# Nanobody design review: a DUF6314 family protein

The starting design is a nanobody modelled against a DUF6314 family protein from Rhodobacterales, with CDR2 lying along an exposed target strand.

Target sequence: MSAFQGRWLFRRQVCDSNGVVTARAEGTLSFTPDRDGLEAMEISDLRLPGQAPIRGERRTLWRQDGAGIAVFFGDGRPFHRFDPSAEQPGARHDCAPDLYRVIYDFSAWPIWSSCWRVTGPRKDYVMRSRHARDSAALASDGESGQDKKNRQETWEWPEQ

Starting nanobody: QVQLQESGGGLVQAGGSLRLSCAASGSSLEPTRQGWYRQAPGKLRELVAAIFQNGLKLYADSVKGRFTISRDNAKNTVYLQMNSLKAEDTAVYYCNAELVRGNRQFSYWGQGTQVTVSS

Backbone model:
Amino acid sequence: MSAFQGRWLFRRQVCDSNGVVTARAEGTLSFTPDRDGLEAMEISDLRLPGQAPIRGERRTLWRQDGAGIAVFFGDGRPFHRFDPSAEQPGARHDCAPDLYRVIYDFSAWPIWSSCWRVTGPRKDYVMRSRHARDSAALASDGESGQDKKNRQETWEWPEQ
Amino acid sequence: QVQLQESGGGLVQAGGSLRLSCAASGSSLEPTRQGWYRQAPGKLRELVAAIFQNGLKLYADSVKGRFTISRDNAKNTVYLQMNSLKAEDTAVYYCNAELVRGNRQFSYWGQGTQVTVSS
Repeated sequence: MSAFQGRWLFRRQVCDSNGVVTARAEGTLSFTPDRDGLEAMEISDLRLPGQAPIRGERRTLWRQDGAGIAVFFGDGRPFHRFDPSAEQPGARHDCAPDLYRVIYDFSAWPIWSSCWRVTGPRKDYVMRSRHARDSAALASDGESGQDKKNRQETWEWPEQ
Repeated sequence: QVQLQESGGGLVQAGGSLRLSCAASGSSLEPTRQGWYRQAPGKLRELVAAIFQNGLKLYADSVKGRFTISRDNAKNTVYLQMNSLKAEDTAVYYCNAELVRGNRQFSYWGQGTQVTVSS
């Protein structure tokens, strides 16, 4: 668990069920000591097609749980649990009527990724995030800024 | 039937602060999302800040670093702390809450509270 400690830069894409990128984000994920585990603070710059950027912030709590890691929302409610040493680290989080599933990839550490699949009556999307340490030269890993231009509309931000 | 009661609006000088409150009544269900929108004359209603049940907070770029959204679960109340106010923040501010019951989503709005920032 201590291997996560520190500041990470990330890039993120959200795709709908047709594979269309509906949102992009980039930002920082910082793990700091908190009790017998870590506090993870995510700060993001969210970009929706045709809209001004939106700042996102979310705190989670990471706790050692045997060989695994238990993740909680900032208010202490359970979120999910995964084993970082598993061949395919992953988890499921039921939030009826929606189902959240995650696969982590730590095989190229210290570069790591998460892929969330969210399905439900009003949701069907995939959210992919890629992380690297802040001390690395991450600017060279950026994609070209090709955004689809849309008319300005009110969009529902994907939530977990 | 959920009702949202806004308070805390008014007239303030530029650079000043206000705190908006939105008290919810009429349901024991925790909203999946609560937030503040604003509408100035001749402009579209826009998101100011939102707080989600999963702890995610969103802020419009125009208010980041100046406004803070928070929730007091014991009082069933959402707050918007507005610091370093600018004339551009002048608008009617609306509280919004969304709840999910089964497969259905319900959206509730307050009547709005005027915020006026003078220079």

Numbering is sequential along each chain, not by an antibody scheme. All structures and outcomes here are computed, not measured.

The binder's Lys57, Tyr59 and Asp61 pair backbone to backbone with the target's Glu57, Arg55 and Pro53, respectively. Binder residues Leu56, Leu58 and Lys64 rest against the target's Arg58, Ile54 and Arg55. The binder's Gln53 makes a backbone hydrogen bond to target Arg77, its Asn54 meets target Phe73, and its CDR3 Gln105 reaches target Arg122.

Every replacement is in the binder, and each candidate is compared with the baseline, the best design so far.

## 1. L56H + K57Y

The change is L56H + K57Y, and the predicted hold on the target is far looser. In the baseline, CDR2 Leu56 lies against target Arg58 while Lys57 pairs with the target strand. The candidate cannot be placed reliably. Adjacent aromatic rings may fit this stretch poorly, but neither replacement is tested alone.

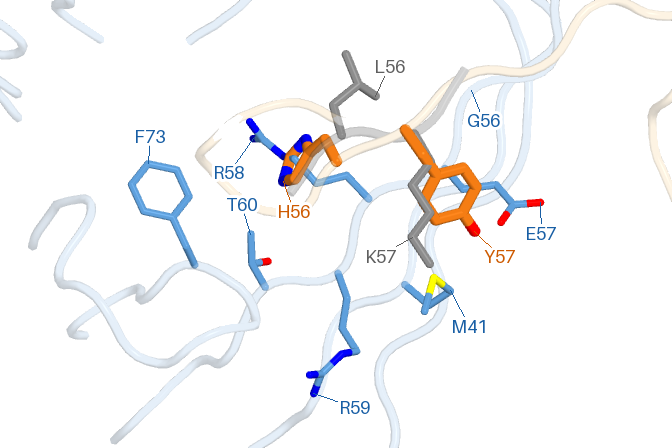
L56H + K57Y overlaid on the earlier pose near target Glu57 and Arg58, with old side chains gray, new ones orange and target residues blue. Each close-up shows one of several predicted models, with close polar atoms joined by dashes; the text follows the consensus of the predictions, so the two can differ.

## 2. Q53K + G55D

For Q53K + G55D, the predicted binding outlook is positive. The pose shifts, and Lys53 keeps the backbone hydrogen bond to target Arg77. Gly55 only grazes target Glu57 and Arg58, whereas Asp55 also brushes Arg59, Gly74, Asp75 and Arg77. An acid may suit these arginine-rich surroundings, though the contacts are faint. This candidate becomes the baseline.

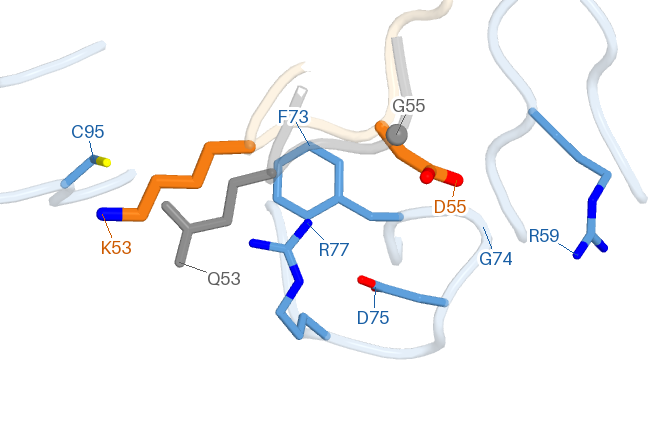
Q53K + G55D beside target Arg59, Asp75 and Arg77.

## 3. R33A + D55Y

Once R33A + D55Y is made, the binder is expected to grip far more loosely. CDR1 Arg33 and CDR2 Asp55 make only glancing contacts in the baseline, the former with target Glu156, yet the candidate has no dependable pose. Tyrosine might crowd the CDR2 turn, but the contacts do not settle the cause.

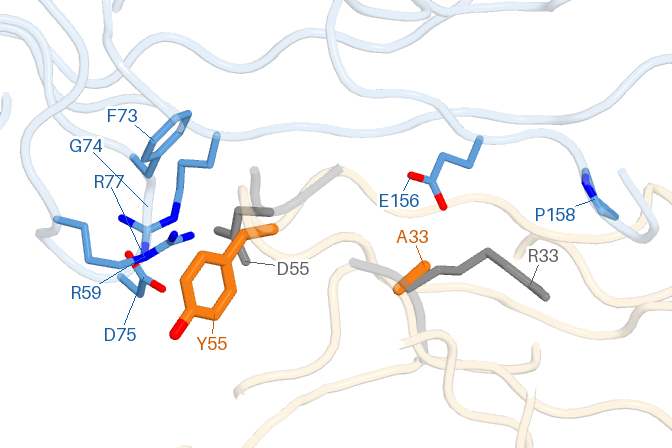
R33A + D55Y overlaid on the earlier pose near target Asp75, Arg77 and Glu156.

## 4. L56A + Y59N + V100G

L56A + Y59N + V100G yields a binder predicted to grip far less firmly. Its placement is uncertain. All three side chains shrink: Leu56 from against target Arg58, Tyr59 from across target Arg55 and Glu57, and CDR3 Val100 from the edge of target Arg122. Lost nonpolar surface is a plausible cause.

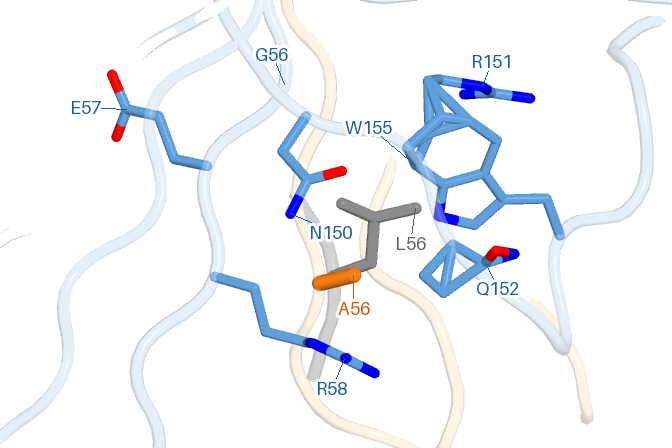
L56A overlaid on the earlier pose near target Glu57 and Arg58.

## 5. S28T + E30R + K53Q

When S28T + E30R + K53Q is introduced, predicted binding holds steady. The pose shifts, with CDR1 position 28 still making no lasting contact. Arg30 puts positive charge near target Arg77, which Glu30 only skims. Gln53 retains the backbone hydrogen bond to that arginine, so the bond does not require lysine. The baseline stays.

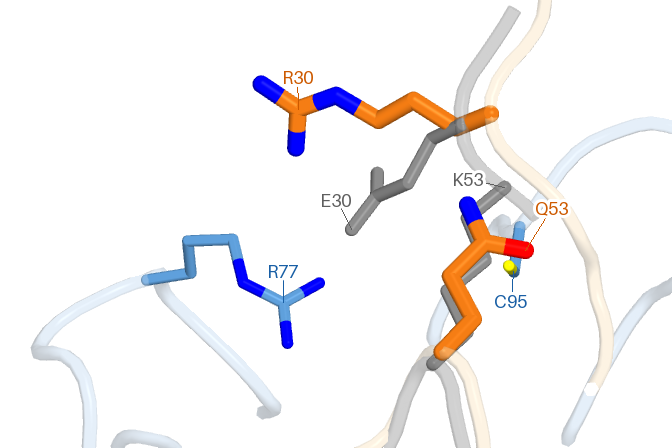
E30R + K53Q near target Arg77 and Cys95.

## 6. E30D + G102I

Candidate E30D + G102I has a predicted affinity similar to the baseline's. The shorter Asp30 loses the faint contact with target Arg77, and CDR3 position 102 has no consistent contact as either residue. The binder's Asn103 now meets target Pro121, without evident benefit. Neither replacement is kept.

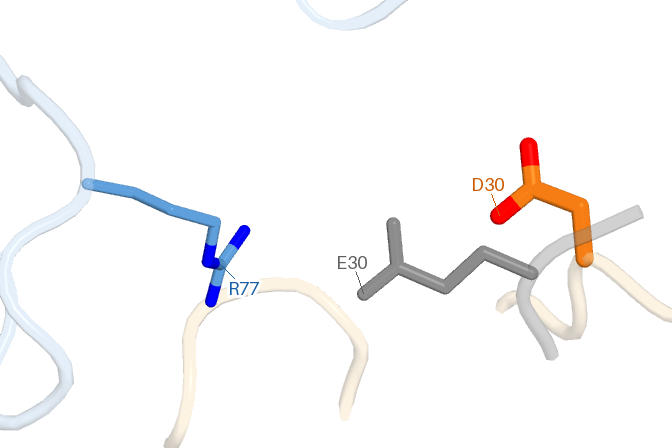
E30D near target Arg77.

## 7. L56E + L58F

With L56E + L58F, the modelled hold is far looser. No credible pose emerges. Glutamate could in principle pair with target Arg58, but it gives up Leu56's nonpolar contact there, while phenylalanine may be too bulky where Leu58 meets target Ile54. Either could be responsible.

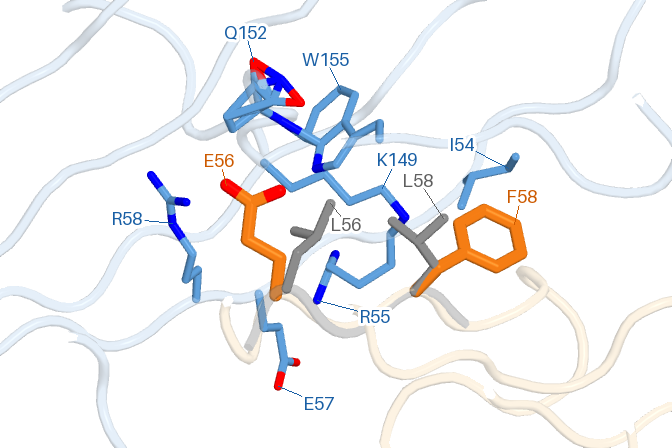
L56E + L58F overlaid on the earlier pose near target Ile54 and Arg58.

## 8. N54V + F106Y

The computed outlook for N54V + F106Y is favorable. Where Asn54 meets only target Phe73, Val54 nestles among Phe73, Cys95 and Tyr100 and makes a backbone hydrogen bond to Arg58. The pose shifts: the binder's Thr32 reaches target Pro97, Lys53 bonds to the target Ala96 backbone, and Asp55 leans on Phe73.

CDR3 position 106 makes no steady contact either way, so a compact hydrophobe fitting a nonpolar patch is the likelier explanation. Both replacements enter the baseline.

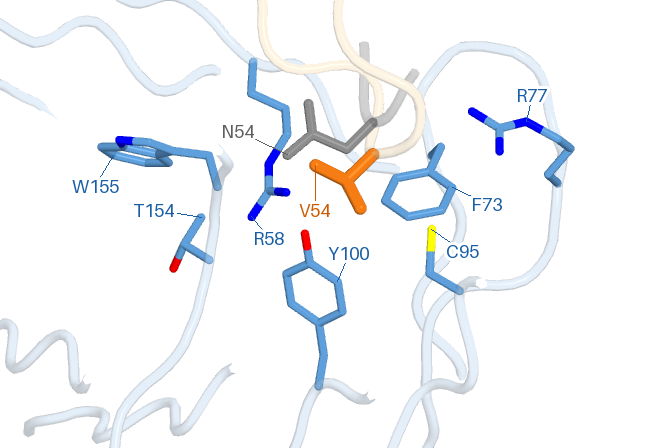
N54V among target Arg58, Phe73, Cys95 and Tyr100.

## 9. V54D + K57I

Once V54D + K57I is made, the predicted grip is far looser. Asp54 forms a salt bridge with target Arg58 but loses Cys95 and Tyr100, while Ile57 preserves the strand pairing. The binder's Asp55 trades target Phe73 for polar bonds to Asp75 and Arg77, and the Thr32 contact with target Pro97 and Lys53 bond to target Ala96 disappear. The new salt bridges apparently cannot repay the lost packing.

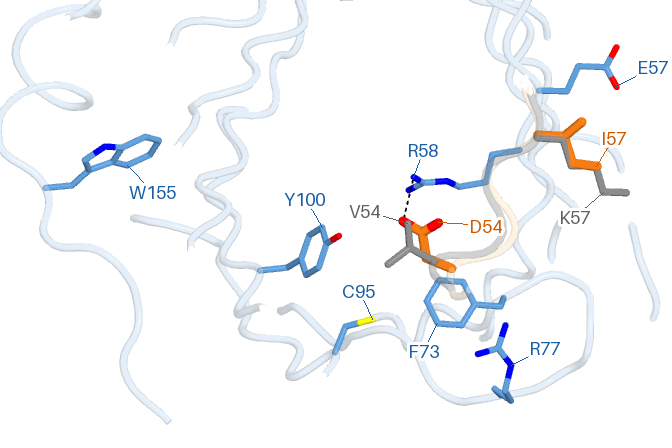
V54D + K57I near target Glu57, Arg58, Phe73 and Tyr100.

## 10. V54Y + G102L

V54Y + G102L gives a binder expected to grip less firmly. Tyr54 touches target Phe73, Arg77 and Cys95 but loses Tyr100 and the Arg58 bond, suggesting the ring is too large for valine's place. Leu102 loses glycine's slight contact with target Pro121.

In the shifted pose, the binder's Glu30 bridges to target Arg77 and Asp61 engages target Pro53. However, Thr32 leaves target Pro97, and Lys53 leaves target Cys95 and Ala96.

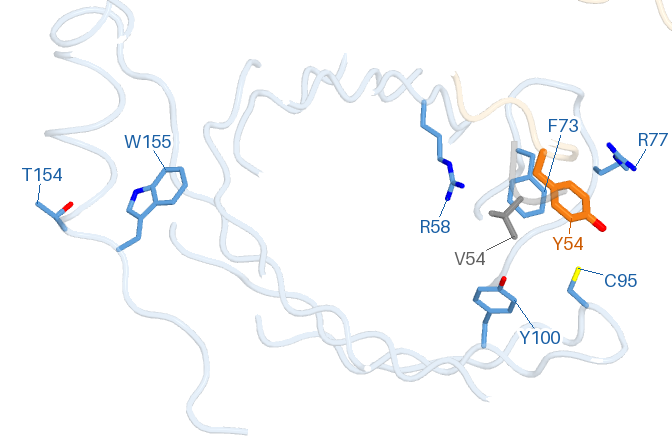
V54Y beside target Phe73, Arg77, Cys95 and Tyr100.

## 11. R33V + Y59V

When R33V + Y59V is introduced, predicted binding declines sharply. The model finds no reliable arrangement. Arg33 has no steady target contact in the baseline, so suspicion falls on losing Tyr59's ring across target Arg55 and Glu57. A structural role for Arg33 remains possible.

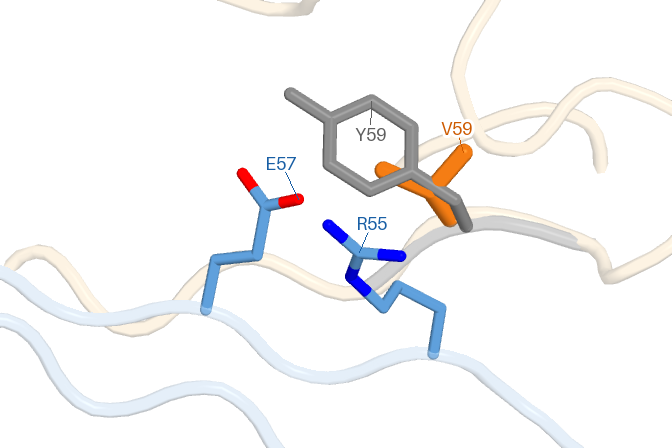
Y59V overlaid on the earlier pose beside target Arg55 and Glu57.

## 12. V100I + G102P

Candidate V100I + G102P has a far lower predicted affinity. Ile100 keeps valine's contacts with target Pro97 and Pro121 and adds Arg122. Pro102, like glycine, only grazes Pro121, and the binder's Thr32 loses Pro97. These differences hardly explain so large a drop; proline may restrict CDR3 unfavorably.

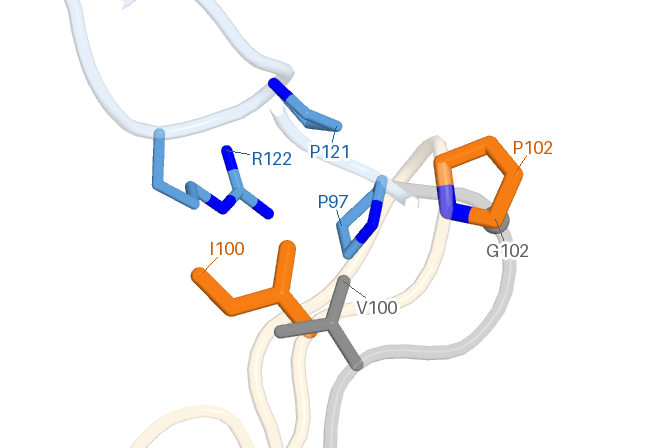
V100I + G102P near target Pro97, Pro121 and Arg122.

## 13. F52Y + Q105M

The change F52Y + Q105M leaves the predicted hold far looser. The candidate's position on the target is unresolved. In the baseline, CDR2 Phe52 makes no sustained contact and CDR3 Gln105 only brushes target Arg122, so the contacts offer no explanation.

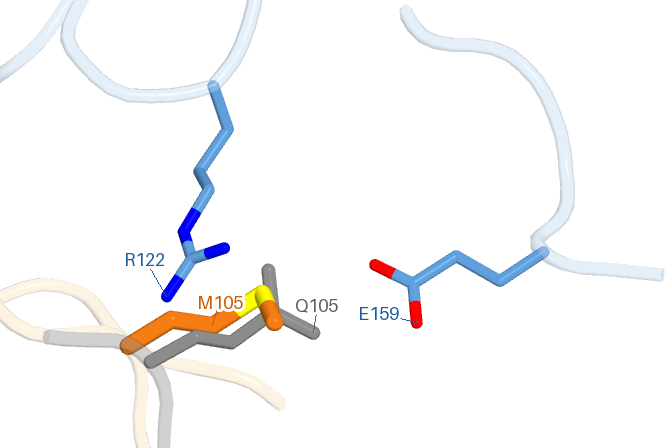
Q105M overlaid on the earlier pose near target Arg122 and Glu159.

## 14. E30I + Q105L + S107D

For E30I + Q105L + S107D, the modelled outlook is positive. Ile30 rests on target Arg77, where Glu30 has no steady contact. Leu105 turns a glancing touch into packing against target Pro97, Pro121 and Arg122, with a backbone hydrogen bond to Arg122. Asp107 adds a salt bridge to that arginine, which serine does not reach.

The binder's Glu98 also settles against Arg122, Asn73 bonds to target Asp75, and Asp61 pairs with target Pro53, although Thr32 and Val100 give up packing against Pro97 and Pro121, respectively. Covering arginine's hydrocarbon stem while pairing its charge probably helps. All three replacements enter the baseline, their individual shares unknown.

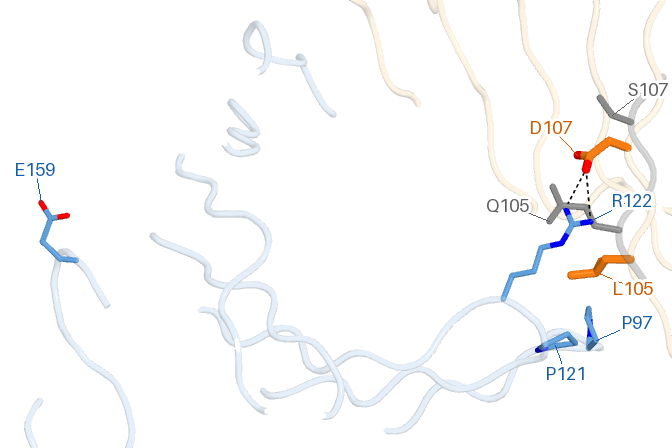
Q105L + S107D beside target Pro97, Pro121 and Arg122.

## 15. Y59F + E98N

Once Y59F + E98N is made, the binder is predicted to grip far more loosely. It has no trustworthy pose. Phe59 keeps a ring for target Arg55 and Glu57 but lacks the hydroxyl, while neutral Asn98 cannot reproduce Glu98's salt bridge from CDR3 to target Arg122. Either loss could matter.

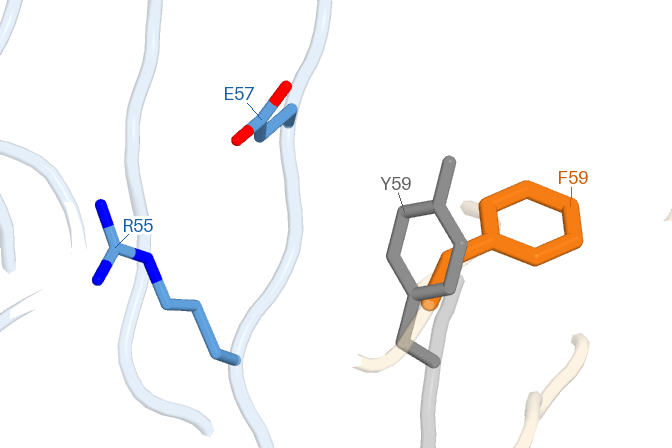
Y59F beside target Arg55 and Glu57.

## 16. T32D + Y59R

T32D + Y59R produces a far less firm predicted grip. Thr32 skims target Ala96 and Pro97; Asp32 bridges to target Lys123 but sits near the like-charged target Asp98. Arg59 keeps the backbone bond and packing with target Arg55 and exchanges packing against Glu57 for a salt bridge.

Meanwhile, the binder's Val54, Asp61 and Glu98 lose, respectively, the target Cys95 contact, the Pro53 bond and packing against Arg122. The added charges seem to come at the expense of fit.

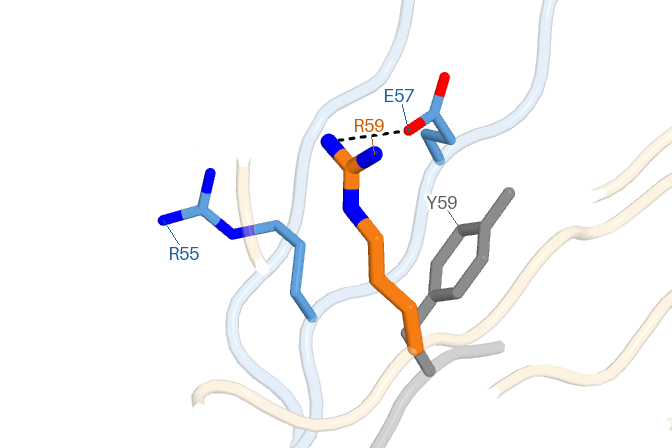
Y59R beside target Arg55 and Glu57.

## 17. K53R + V54D + K57R

When K53R + V54D + K57R is introduced, predicted binding declines. Arg53 keeps lysine's contacts and adds a bond to the target Cys95 backbone, and Arg57 maintains the strand pairing. Asp54 again bridges to target Arg58 while losing Cys95 and Tyr100, and the binder's Ile30 leaves target Arg77. The recurrence points to a poor match between aspartate and this nonpolar patch.

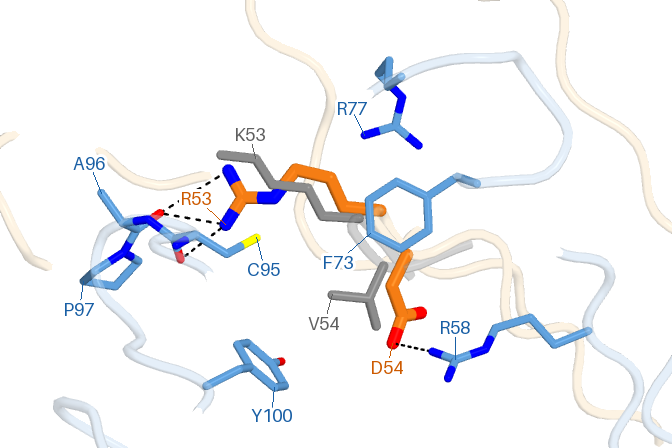
K53R + V54D near target Arg58, Phe73, Cys95 and Tyr100.

## The final design

Candidate 14 is the best overall, carrying E30I + Q53K + N54V + G55D + Q105L + F106Y + S107D. Its interface is modelled with confidence, and its predicted binding is far better than the starting design's.

Final nanobody: QVQLQESGGGLVQAGGSLRLSCAASGSSLIPTRQGWYRQAPGKLRELVAAIFKVDLKLYADSVKGRFTISRDNAKNTVYLQMNSLKAEDTAVYYCNAELVRGNRLYDYWGQGTQVTVSS

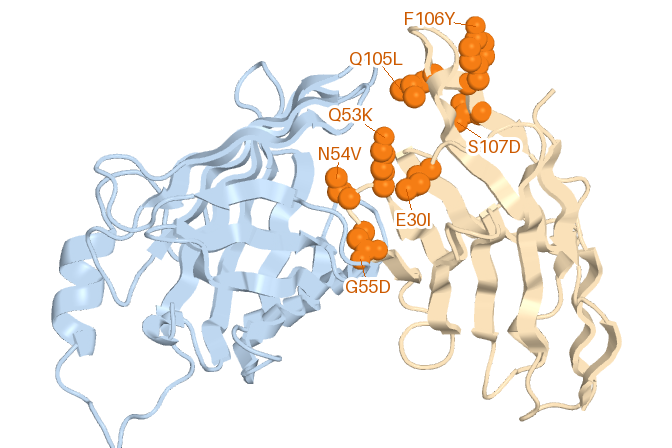
The final complex, with the target pale blue, the binder pale orange and side chains that differ from the start as orange spheres.

## What this target wants

The predictions favor backbone pairing along the target's Pro53 to Glu57 through binder positions 57, 59 and 61, supported by Leu56, Leu58 and Tyr59. Every candidate replacing one of these three side chains fares far worse, though always alongside other replacements.

They also favor a compact hydrophobe at binder position 54, against target Phe73, Cys95 and Tyr100. Beside it, Lys53 reaches target Cys95 and Ala96, Asp55 meets target Phe73 and Gly74, and Ile30 covers target Arg77. In CDR3, the preferred combination is nonpolar Val100 and Leu105 at the target's Pro97 and Pro121 patch, with acidic Glu98 and Asp107 around target Arg122.

The predictions argue against aspartate or tyrosine at binder position 54 and, less certainly, against tyrosine at 55, proline at 102 or replacing Arg33. Above all, they discourage giving up close packing for a salt bridge: on this arginine-rich surface, charge pairs appear to help when they accompany a good nonpolar fit.